The target is 7,8-dihydroneopterin aldolase from Bacteroidales.

Target sequence: MKTIRLIRLNNIRIHAFHGAIPTENVVGADYIVNVEVKADWGDAAKNDDLTKTINYAEINDIVREEMHKQRVLIETVAESIVDRILQSFTQAEEAEVSVAKLNPPMTGEIESAEVIVRKHRIGDIE

Starting minibinder sequence: GLLKAFRRVVEEFREEIRGFSQENRKLFFKNARKALELLMKAGNAEEFARDAERLYREVAEEYPEEKYREAVEAFRRLVEMAVEAYRRIEAQ

Here is the predicted structure of the unmutated complex.
């Protein structure tokens, strides 16, 4: 029997300037970022040991830092966040990031345009 | 240039609009985008000023309710600052 352990950061709100057109990269847009990390924190919960789990404040810092690096594609931003999470936390088996641009400048009334990137650690599967 | 100056003007509002409702943030940014479009079309600062001030008056008339006041007032100030920024660049 295997336990599934997840850490989520929900609805991180950030204003940022991603995009190719002036209304996007000059005025900017509001974004909602969601993060899910599948991780094995082992005995951290049993022993009430903060040093043995993934610190979600550090995940939030990664998100904030990457969202402030202006990119043309939000796909690039989402890829970068996932990669940094997996690089920063060896306990992380898998990470998923969604980046939603709210009220995007397009025809019609669309609440958001969202990209989702999910990656799992591959290297030692063999 | 003018686009970079406009971005700096928008960024001055970052902390103020952080406290706005979602509806008021949408209203502010929708009209900030319209103002940017006017700026990109204008041939000079006074043309921009006339068009942007007209836009503000239309917004104020369309959204007279108290719940929109903070966003409409913030937009008025954005227009004023953007016009001033354009005039300063033009004077150089």
């Amino acid at each position: 029997m295997k336990t599934i352990r997840l850490i989520r950061l929900n609805n991180i709100r950030i204003h940022a300037f991603h995009g190719a057109i002036p209304t996007e990269n000059v005025v900017g847009a509001d974004y909602i970022v969601n993060v899910e990390v599948k991780a094995d924190w082992g005995d951290a919960a049993k022993n009430d040991d903060l040093t043995k789990t993934i610190n979600y404040a550090e995940i939030n810092d990664i998100v904030r830092e990457e969202m402030h690096k202006q990119r043309v594609l939000i796909e690039t931003v989402a890829e970068s966040i996932v990669d940094r999470i997996l690089q920063s936390f060896t306990q992380a088996e898998e990470a998923e990031v969604s980046v939603a641009k709210l009220n995007p400048p397009m025809t019609g009334e669309i609440e958001s345009a969202e990209v989702i990137v999910r990656k799992h650690r591959i290297g030692d599967i063999e | 240039g003018l686009l970079k100056a406009f971005r700096r003007v928008v960024e001055e509002f970052r902390e103020e609009i952080r406290g706005f409702s979602q509806e008021n943030r949408k209203l502010f940014f929708k009209n900030a985008r319209k103002a940017l479009e006017l700026l990109m079309k204008a041939g000079n600062a006074e043309e921009f000023a006339r068009d942007a001030e007209r836009l503000y008056r239309e917004v104020a008339e369309e959204y007279p309710e108290e719940k929109y006041r903070e966003a409409v007032e913030a937009f008025r100030r954005l227009v004023e600052m953007a016009v001033e920024a354009y005039r300063r660049i033009e004077a150089q």

Every structure and binding outcome described here was predicted by computation, and none was measured.

## Candidate 1: E37L

The substitution E37L, in helix 2 of the binder, was predicted to boost binding. The original glutamate had only grazed the target's T23, whereas leucine settled against it. Threonine offers a methyl group as well as a hydroxyl, so a nonpolar neighbor may have suited it better than a carboxylate, which is costly to shield from water. Nearby, the binder's R33 gained a hydrogen bond to the backbone of target N103. This candidate became the parent, the design on which further substitutions were made.

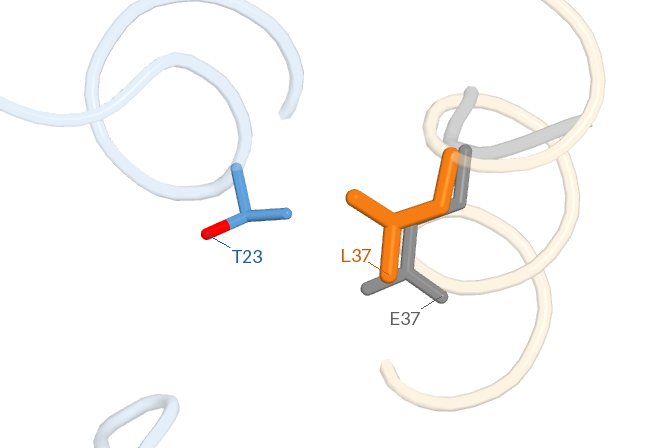
E37L beside target T23, with the old side chain in gray, the new one in orange and the target in blue. Dashes in these pictures mark polar contacts in a single prediction; the discussion ignores those that don't recur across predictions.

## Candidate 2: L27I

With L27I, also in helix 2, the binder was about as likely to bind as its parent, by the model. Neither leucine nor isoleucine made lasting contact with the target. Trading one hydrophobic isomer for another away from the interface apparently mattered little, and L27 stayed.

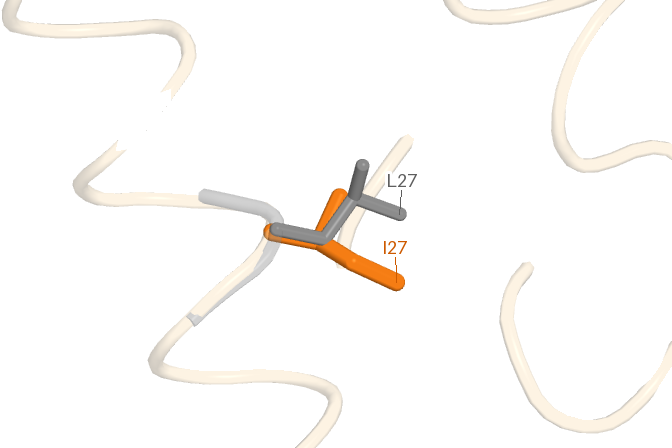
L27I in the binder, with no target residue near enough to draw.

## Candidate 3: Q22R, E61R and E65S

Together, Q22R, E61R and E65S left predicted binding essentially unchanged. In helix 2, glutamine at position 22 had brushed the target's R13 and L102, and arginine made similarly faint contact with L102 and E111. Position 61 in helix 3 and position 65 in a loop did not engage the target before or after. The binder had become more positive without gaining a firm contact, and none of the substitutions was kept.

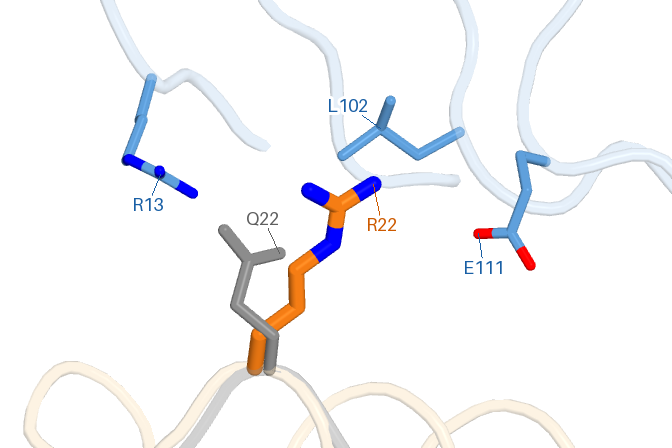
Q22R with target residues R13, L102 and E111.

## Candidate 4: R7V

R7V, in helix 1, was predicted to diminish binding sharply. In the parent, this arginine lay against the target's F17 and V26 while hydrogen bonding to Q70 and the backbone of N25. With valine there, the model could no longer place the binder reliably.

Arginine can do two jobs at once: its long stem covers nonpolar surface, and its tip donates hydrogen bonds. Valine has neither the reach nor the donors, which probably explains the loss. Since nothing else changed, the outcome can be pinned on position 7. The parent kept its arginine.

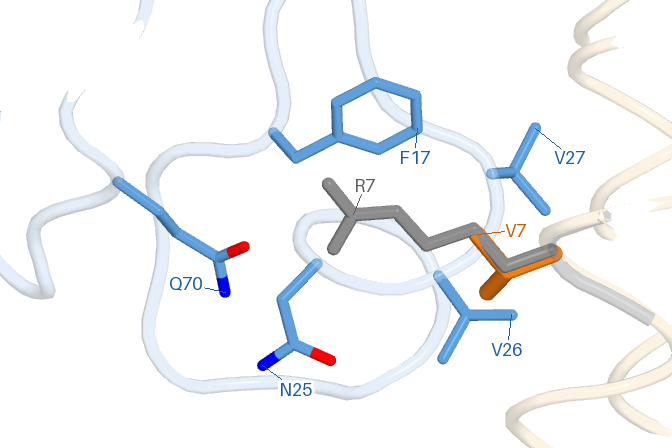
R7V laid onto the parent's pose, with target F17, N25, V26, V27 and Q70.

## Candidate 5: R14L, Q22R and K30E

Combining R14L in helix 1 with Q22R and K30E in helix 2 made the binder more likely to bind, by the model. R14 had had no stable partner, but leucine rested against the target's H15, whose ring offers a flat face to a nonpolar side chain. R22 now leaned on target L102, although this put its positive charge near that of target R13. K30E gave up a salt bridge to target E109 and formed nothing in its place.

Other parts of the interface shifted too. The binder's V10 and A32 both met target V27, and its F29 reached target D30, while R33 lost the hydrogen bond to target N103. The added nonpolar contact plausibly outweighed the lost polar links. Q22R had appeared in candidate 3 without benefit, which hints at a role for the other substitutions, but none was tested alone. All three were carried forward in the new parent.

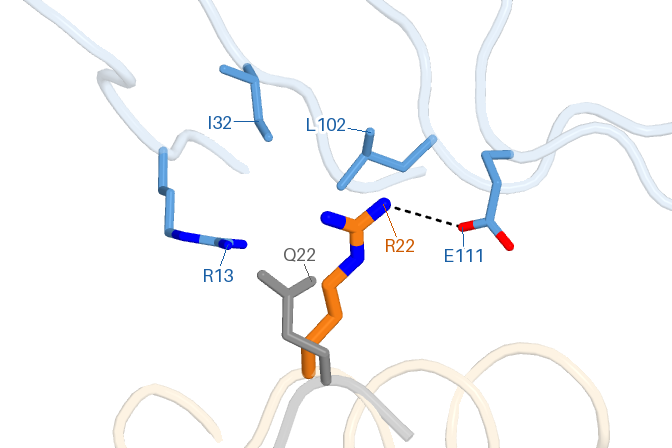
Q22R with target residues R13, I32, L102 and E111.

## Candidate 6: L14Q, R33H and M40I

The model rated a binder carrying L14Q, R33H and M40I far less likely to bind. Glutamine at position 14 still lay against target H15, so the visible damage was along helix 2. R33 had stretched across the target's T23 and V27 and hydrogen bonded to the backbone of G28, but the shorter histidine held on to T23 alone. Isoleucine at position 40 lost methionine's contact with target P22. The binder's L36 also came away from P22, and L37 from T23.

This end of the helix seems to have loosened from the target, though the blame cannot be assigned to one substitution. The parent was retained.

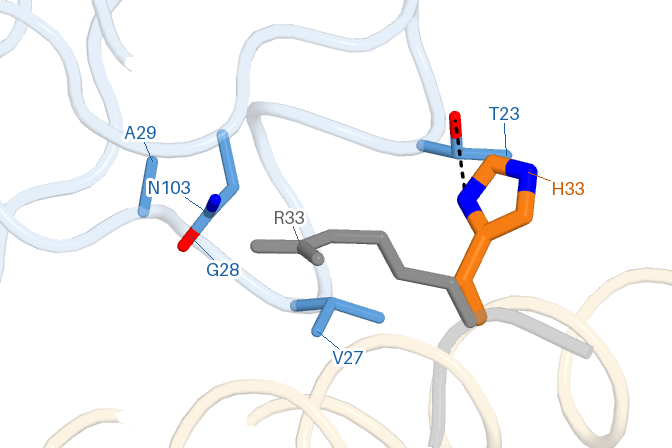
R33H with target T23, V27, G28, A29 and N103.

## Candidate 7: E11L, R33H and M40P

A large drop in predicted binding followed E11L, R33H and M40P. Leucine at position 11, in helix 1, touched target F17 as glutamate had. This time H33 reached both T23 and V27 on the target and hydrogen bonded to T23, but the bond to the G28 backbone was again missing. Proline at position 40 lost contact with target P22, as did the binder's L36.

Proline lacks the backbone hydrogen that a helix needs, so it may also have disturbed helix 2. As in candidate 6, positions 33 and 40 changed together and their effects could not be separated. The candidate was dropped.

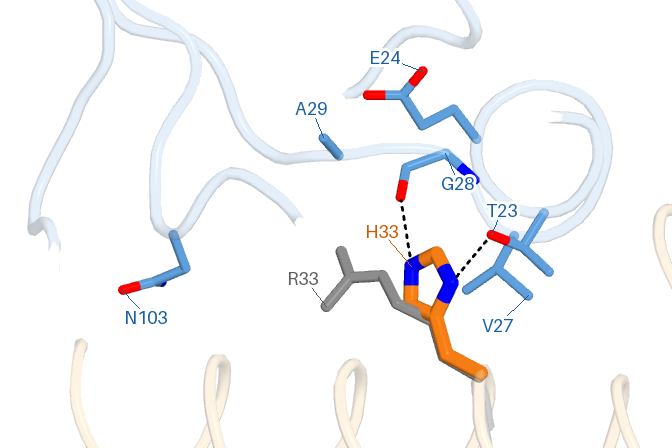
R33H with target T23, E24, V27, G28, A29 and N103.

## Candidate 8: L39M

L39M made no appreciable difference to predicted binding. Although position 39 sits next to M40 in helix 2, neither residue there engaged the target. Successive side chains in a helix point about 100 degrees apart, so sequence neighbors can have quite different roles. The parent kept L39.

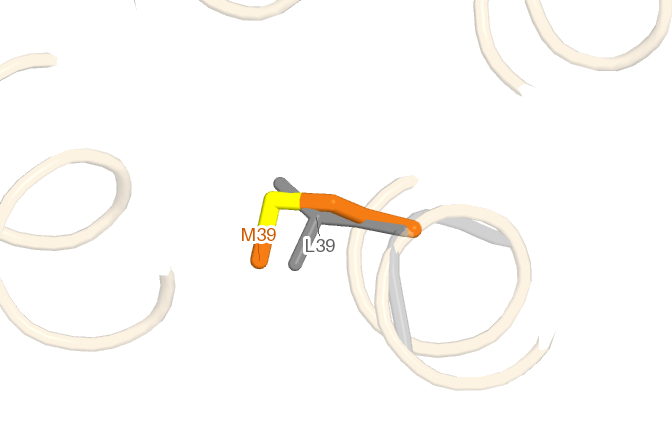
L39M, with no target residue close enough to be shown.

## Candidate 9: R25K, F29M and M40F

Three helix 2 substitutions, R25K, F29M and M40F, were predicted to diminish binding greatly. Lysine preserved the salt bridge that R25 had made with target D30, but its charge sat close to target R13. Methionine at position 29 kept the phenylalanine's contacts with target H15 and V27 and lost the one with D30. F40 still touched target P22, while the binder's L36 no longer did.

Each swap conserved charge or hydrophobicity, and most contacts survived, so the contacts only partly explain so large a drop. Charge repulsion and a poorer fit may have added up. None of the three was adopted.

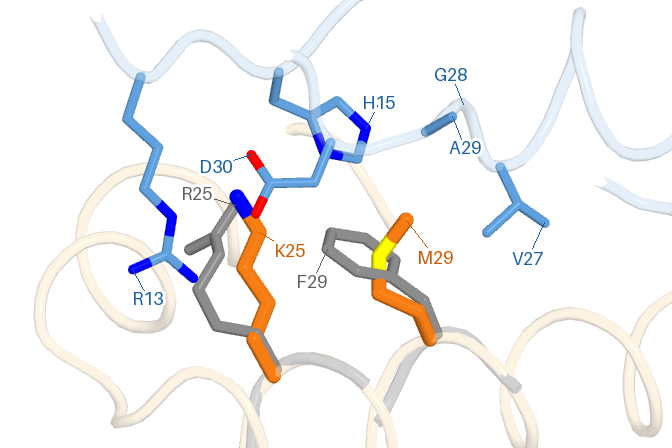
F29M and R25K with target R13, H15, V27, G28, A29 and D30.

## Candidate 10: E11F, L14M and R25F

With E11F, L14M and R25F, the design was much less likely to bind, by the model, and no dependable bound arrangement emerged. In the parent, E11 and L14 had touched target F17 and H15, respectively, and R25 had paired with target D30. Phenylalanine cannot form that salt bridge, and a bulky ring at position 11 might have crowded F17. Without a reliable structure, these remain guesses. The parent stood.

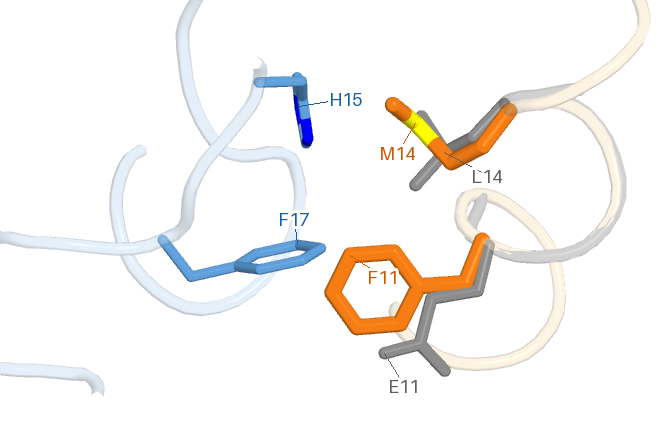
L14M and E11F overlaid on the parent's pose, beside target H15 and F17.

## Candidate 11: F6A, F29A and R33Y

Predicted binding fell steeply with F6A, F29A and R33Y, and the binder's position became uncertain. F6 in helix 1 had covered target V26, while F29 had spanned target H15, V27 and D30. Alanine leaves only a methyl group where each ring had been. Tyrosine at position 33 is large, but it is stiffer than arginine and may have been unable to reproduce the hydrogen bond to target G28. Any of these changes could have contributed, and all were discarded.

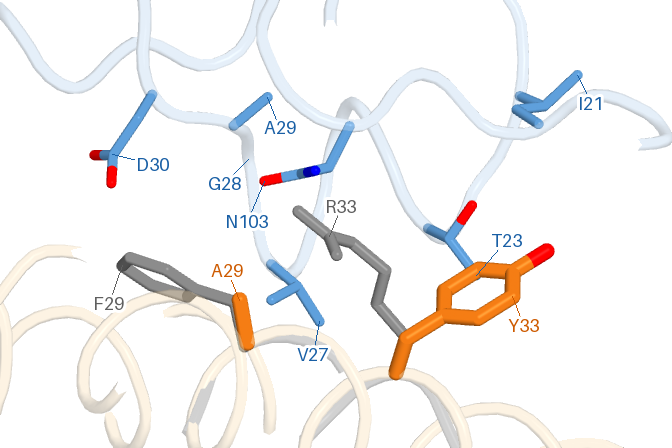
R33Y and F29A overlaid on the parent's pose, with target I21, T23, V27, G28, A29, D30 and N103.

## Candidate 12: L14M, K26I and L36S

L14M, K26I and L36S together made binding far less likely, by the model. M14 maintained the contact with target H15, and I26 in helix 2 maintained the one with target N103. The clearest change was at position 36. Leucine had nestled among the target's P22, T23, V26 and V27, whereas serine only skimmed T23, V26 and V27. The binder's V10 also lost target V27, and F29 lost target D30.

A small polar residue is a poor filler for this largely nonpolar patch, making L36S the leading suspect, although it was not tested alone. The parent remained as it was.

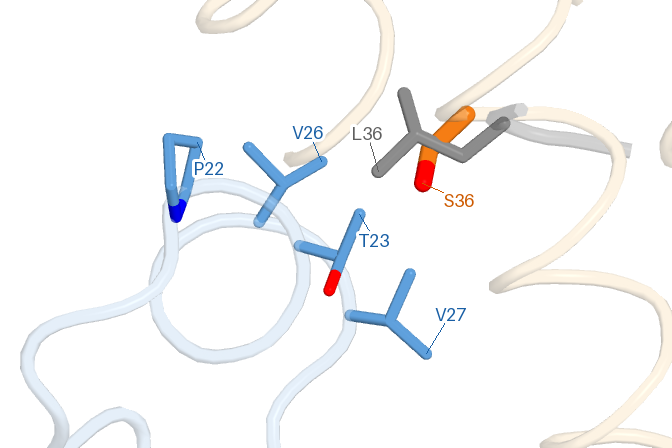
L36S with target P22, T23, V26 and V27.

## Candidate 13: R7F, L14F and F29N

The combination of R7F, L14F and F29N was predicted to diminish binding severely, leaving no trustworthy model of the complex. Phenylalanine at position 7 has bulk but, like valine in candidate 4, cannot supply the side-chain hydrogen bonds to target N25 and Q70. That might have been enough by itself. In addition, F29N put a small polar group where a ring had covered target H15 and V27, and L14F placed a larger residue beside H15. The candidate was set aside.

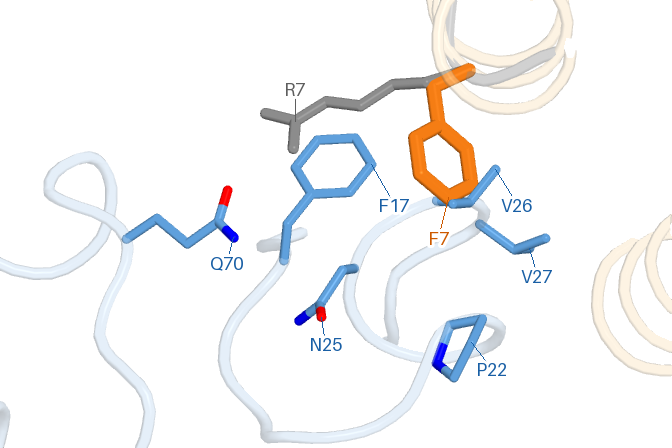
R7F laid onto the parent's pose, with target F17, P22, N25, V26, V27 and Q70.

## Candidate 14: A91S

A91S left the binder about as likely to bind as before, by the model. The position lies in helix 4, near the end of the chain, and neither side chain had a lasting contact with the target. The added hydroxyl apparently had nothing to offer the interface, so alanine stayed.

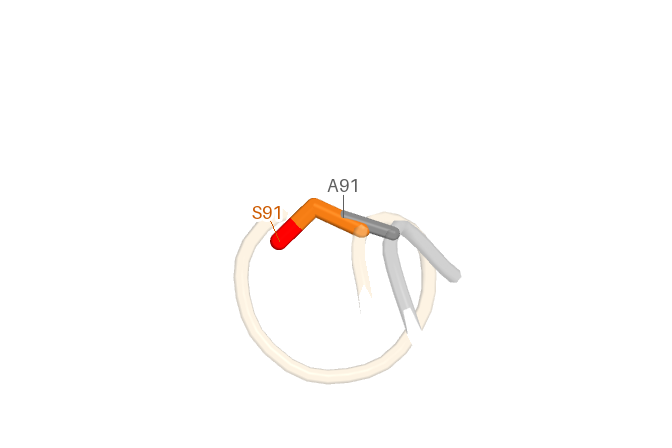
A91S, with no target residue within drawing range.

## Candidate 15: L3D, L36Y and L37T

For L3D, L36Y and L37T, the model predicted a large loss of binding and could not settle on a placement. L3, early in helix 1, had lightly touched target V26, and aspartate would bring a charge toward that nonpolar side chain. Tyrosine may have been too large for the space L36 occupied among target P22, T23, V26 and V27. Threonine at position 37 would have less reach toward T23 and is less comfortable in a helix than leucine. The effects could not be disentangled, and the parent was kept.

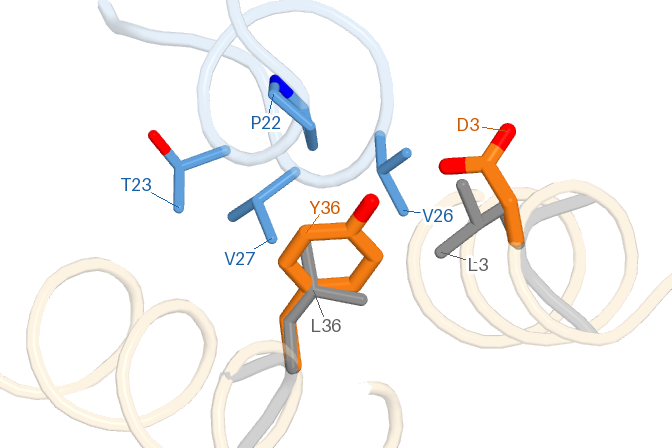
L36Y and L3D overlaid on the parent's pose, with target P22, T23, V26 and V27.

## Candidate 16: L37K

On its own, L37K neither boosted nor diminished predicted binding to any clear degree. Lysine lay against target T23 just as leucine had, probably using the hydrocarbon stretch below its charged tip. This refines the lesson of candidate 1: the position seems to benefit from nonpolar surface that reaches T23, but the whole residue need not be hydrophobic. L37 was retained.

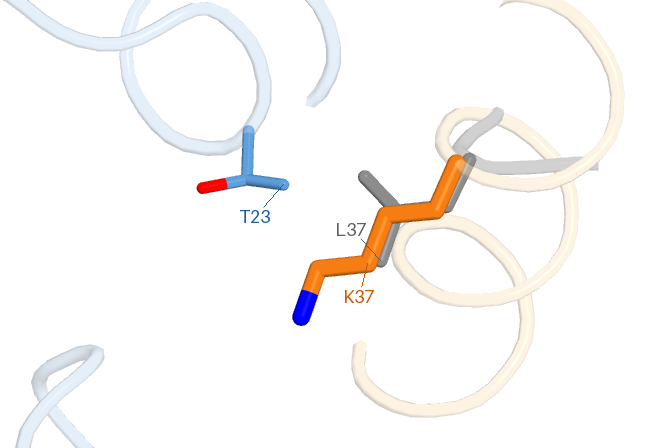
L37K beside target T23.

## Candidate 17: L36M

Predicted binding held about level with L36M. Methionine touched the same target residues as leucine, P22, T23, V26 and V27, although the binder's M40 lost its contact with P22. A flexible nonpolar side chain of similar size could apparently fill this patch, in contrast to the serine and tyrosine tried alongside other substitutions. With no gain, L36 stayed.

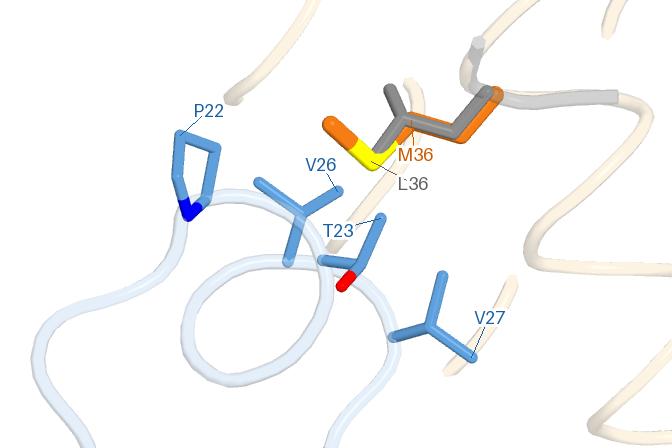
L36M with target P22, T23, V26 and V27.

## The resulting design

The best design overall was candidate 5, which carried R14L, Q22R, K30E and E37L relative to the start. By the model, it was far more likely to bind than the starting design, and its interface was predicted with confidence.

Final sequence: GLLKAFRRVVEEFLEEIRGFSRENRKLFFENARKALLLLMKAGNAEEFARDAERLYREVAEEYPEEKYREAVEAFRRLVEMAVEAYRRIEAQ

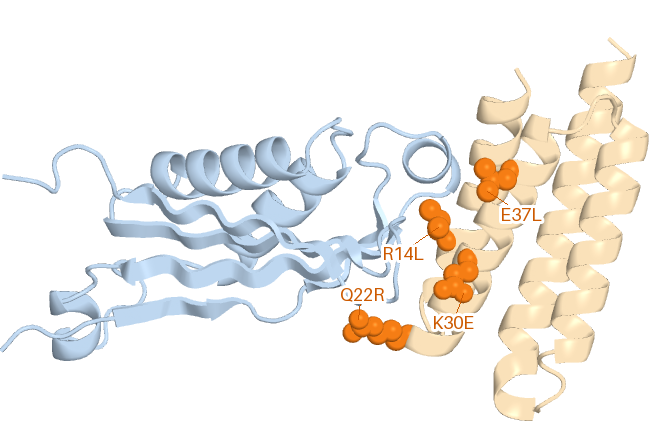
The final complex, with the target in pale blue, the binder in pale orange and the side chains that differ from the start as orange spheres.

## What this target wants from a binder

The predictions favor a binder whose first two helices cover the target's P22, T23, V26 and V27 with nonpolar surface. Binder position 36 sits amid these residues and suits leucine or methionine. Around it, F6 covers V26, V10 and A32 meet V27, and M40 reaches P22. Position 37 accepts leucine or lysine against T23. Next to this patch, the favored design presents the binder's F29 ring and L14 to target H15.

Arginines supply the polar anchors. The clearest case is binder R7, which lies on target F17 and V26 and hydrogen bonds to N25 and Q70. The predictions also favor keeping R33 for the backbone of target G28 and R25 for target D30, though these were only changed in combinations. At the edges, binder E11, R22 and K26 touch target F17, L102 and N103, respectively.

The models argue against removing the arginine at position 7 and, less directly, against shrinking F6 or F29, putting a small polar or bulky aromatic residue at 36, or replacing R33 and M40 together. Substitutions at binder positions away from the target, such as 27, 39 and 91, brought no predicted gain.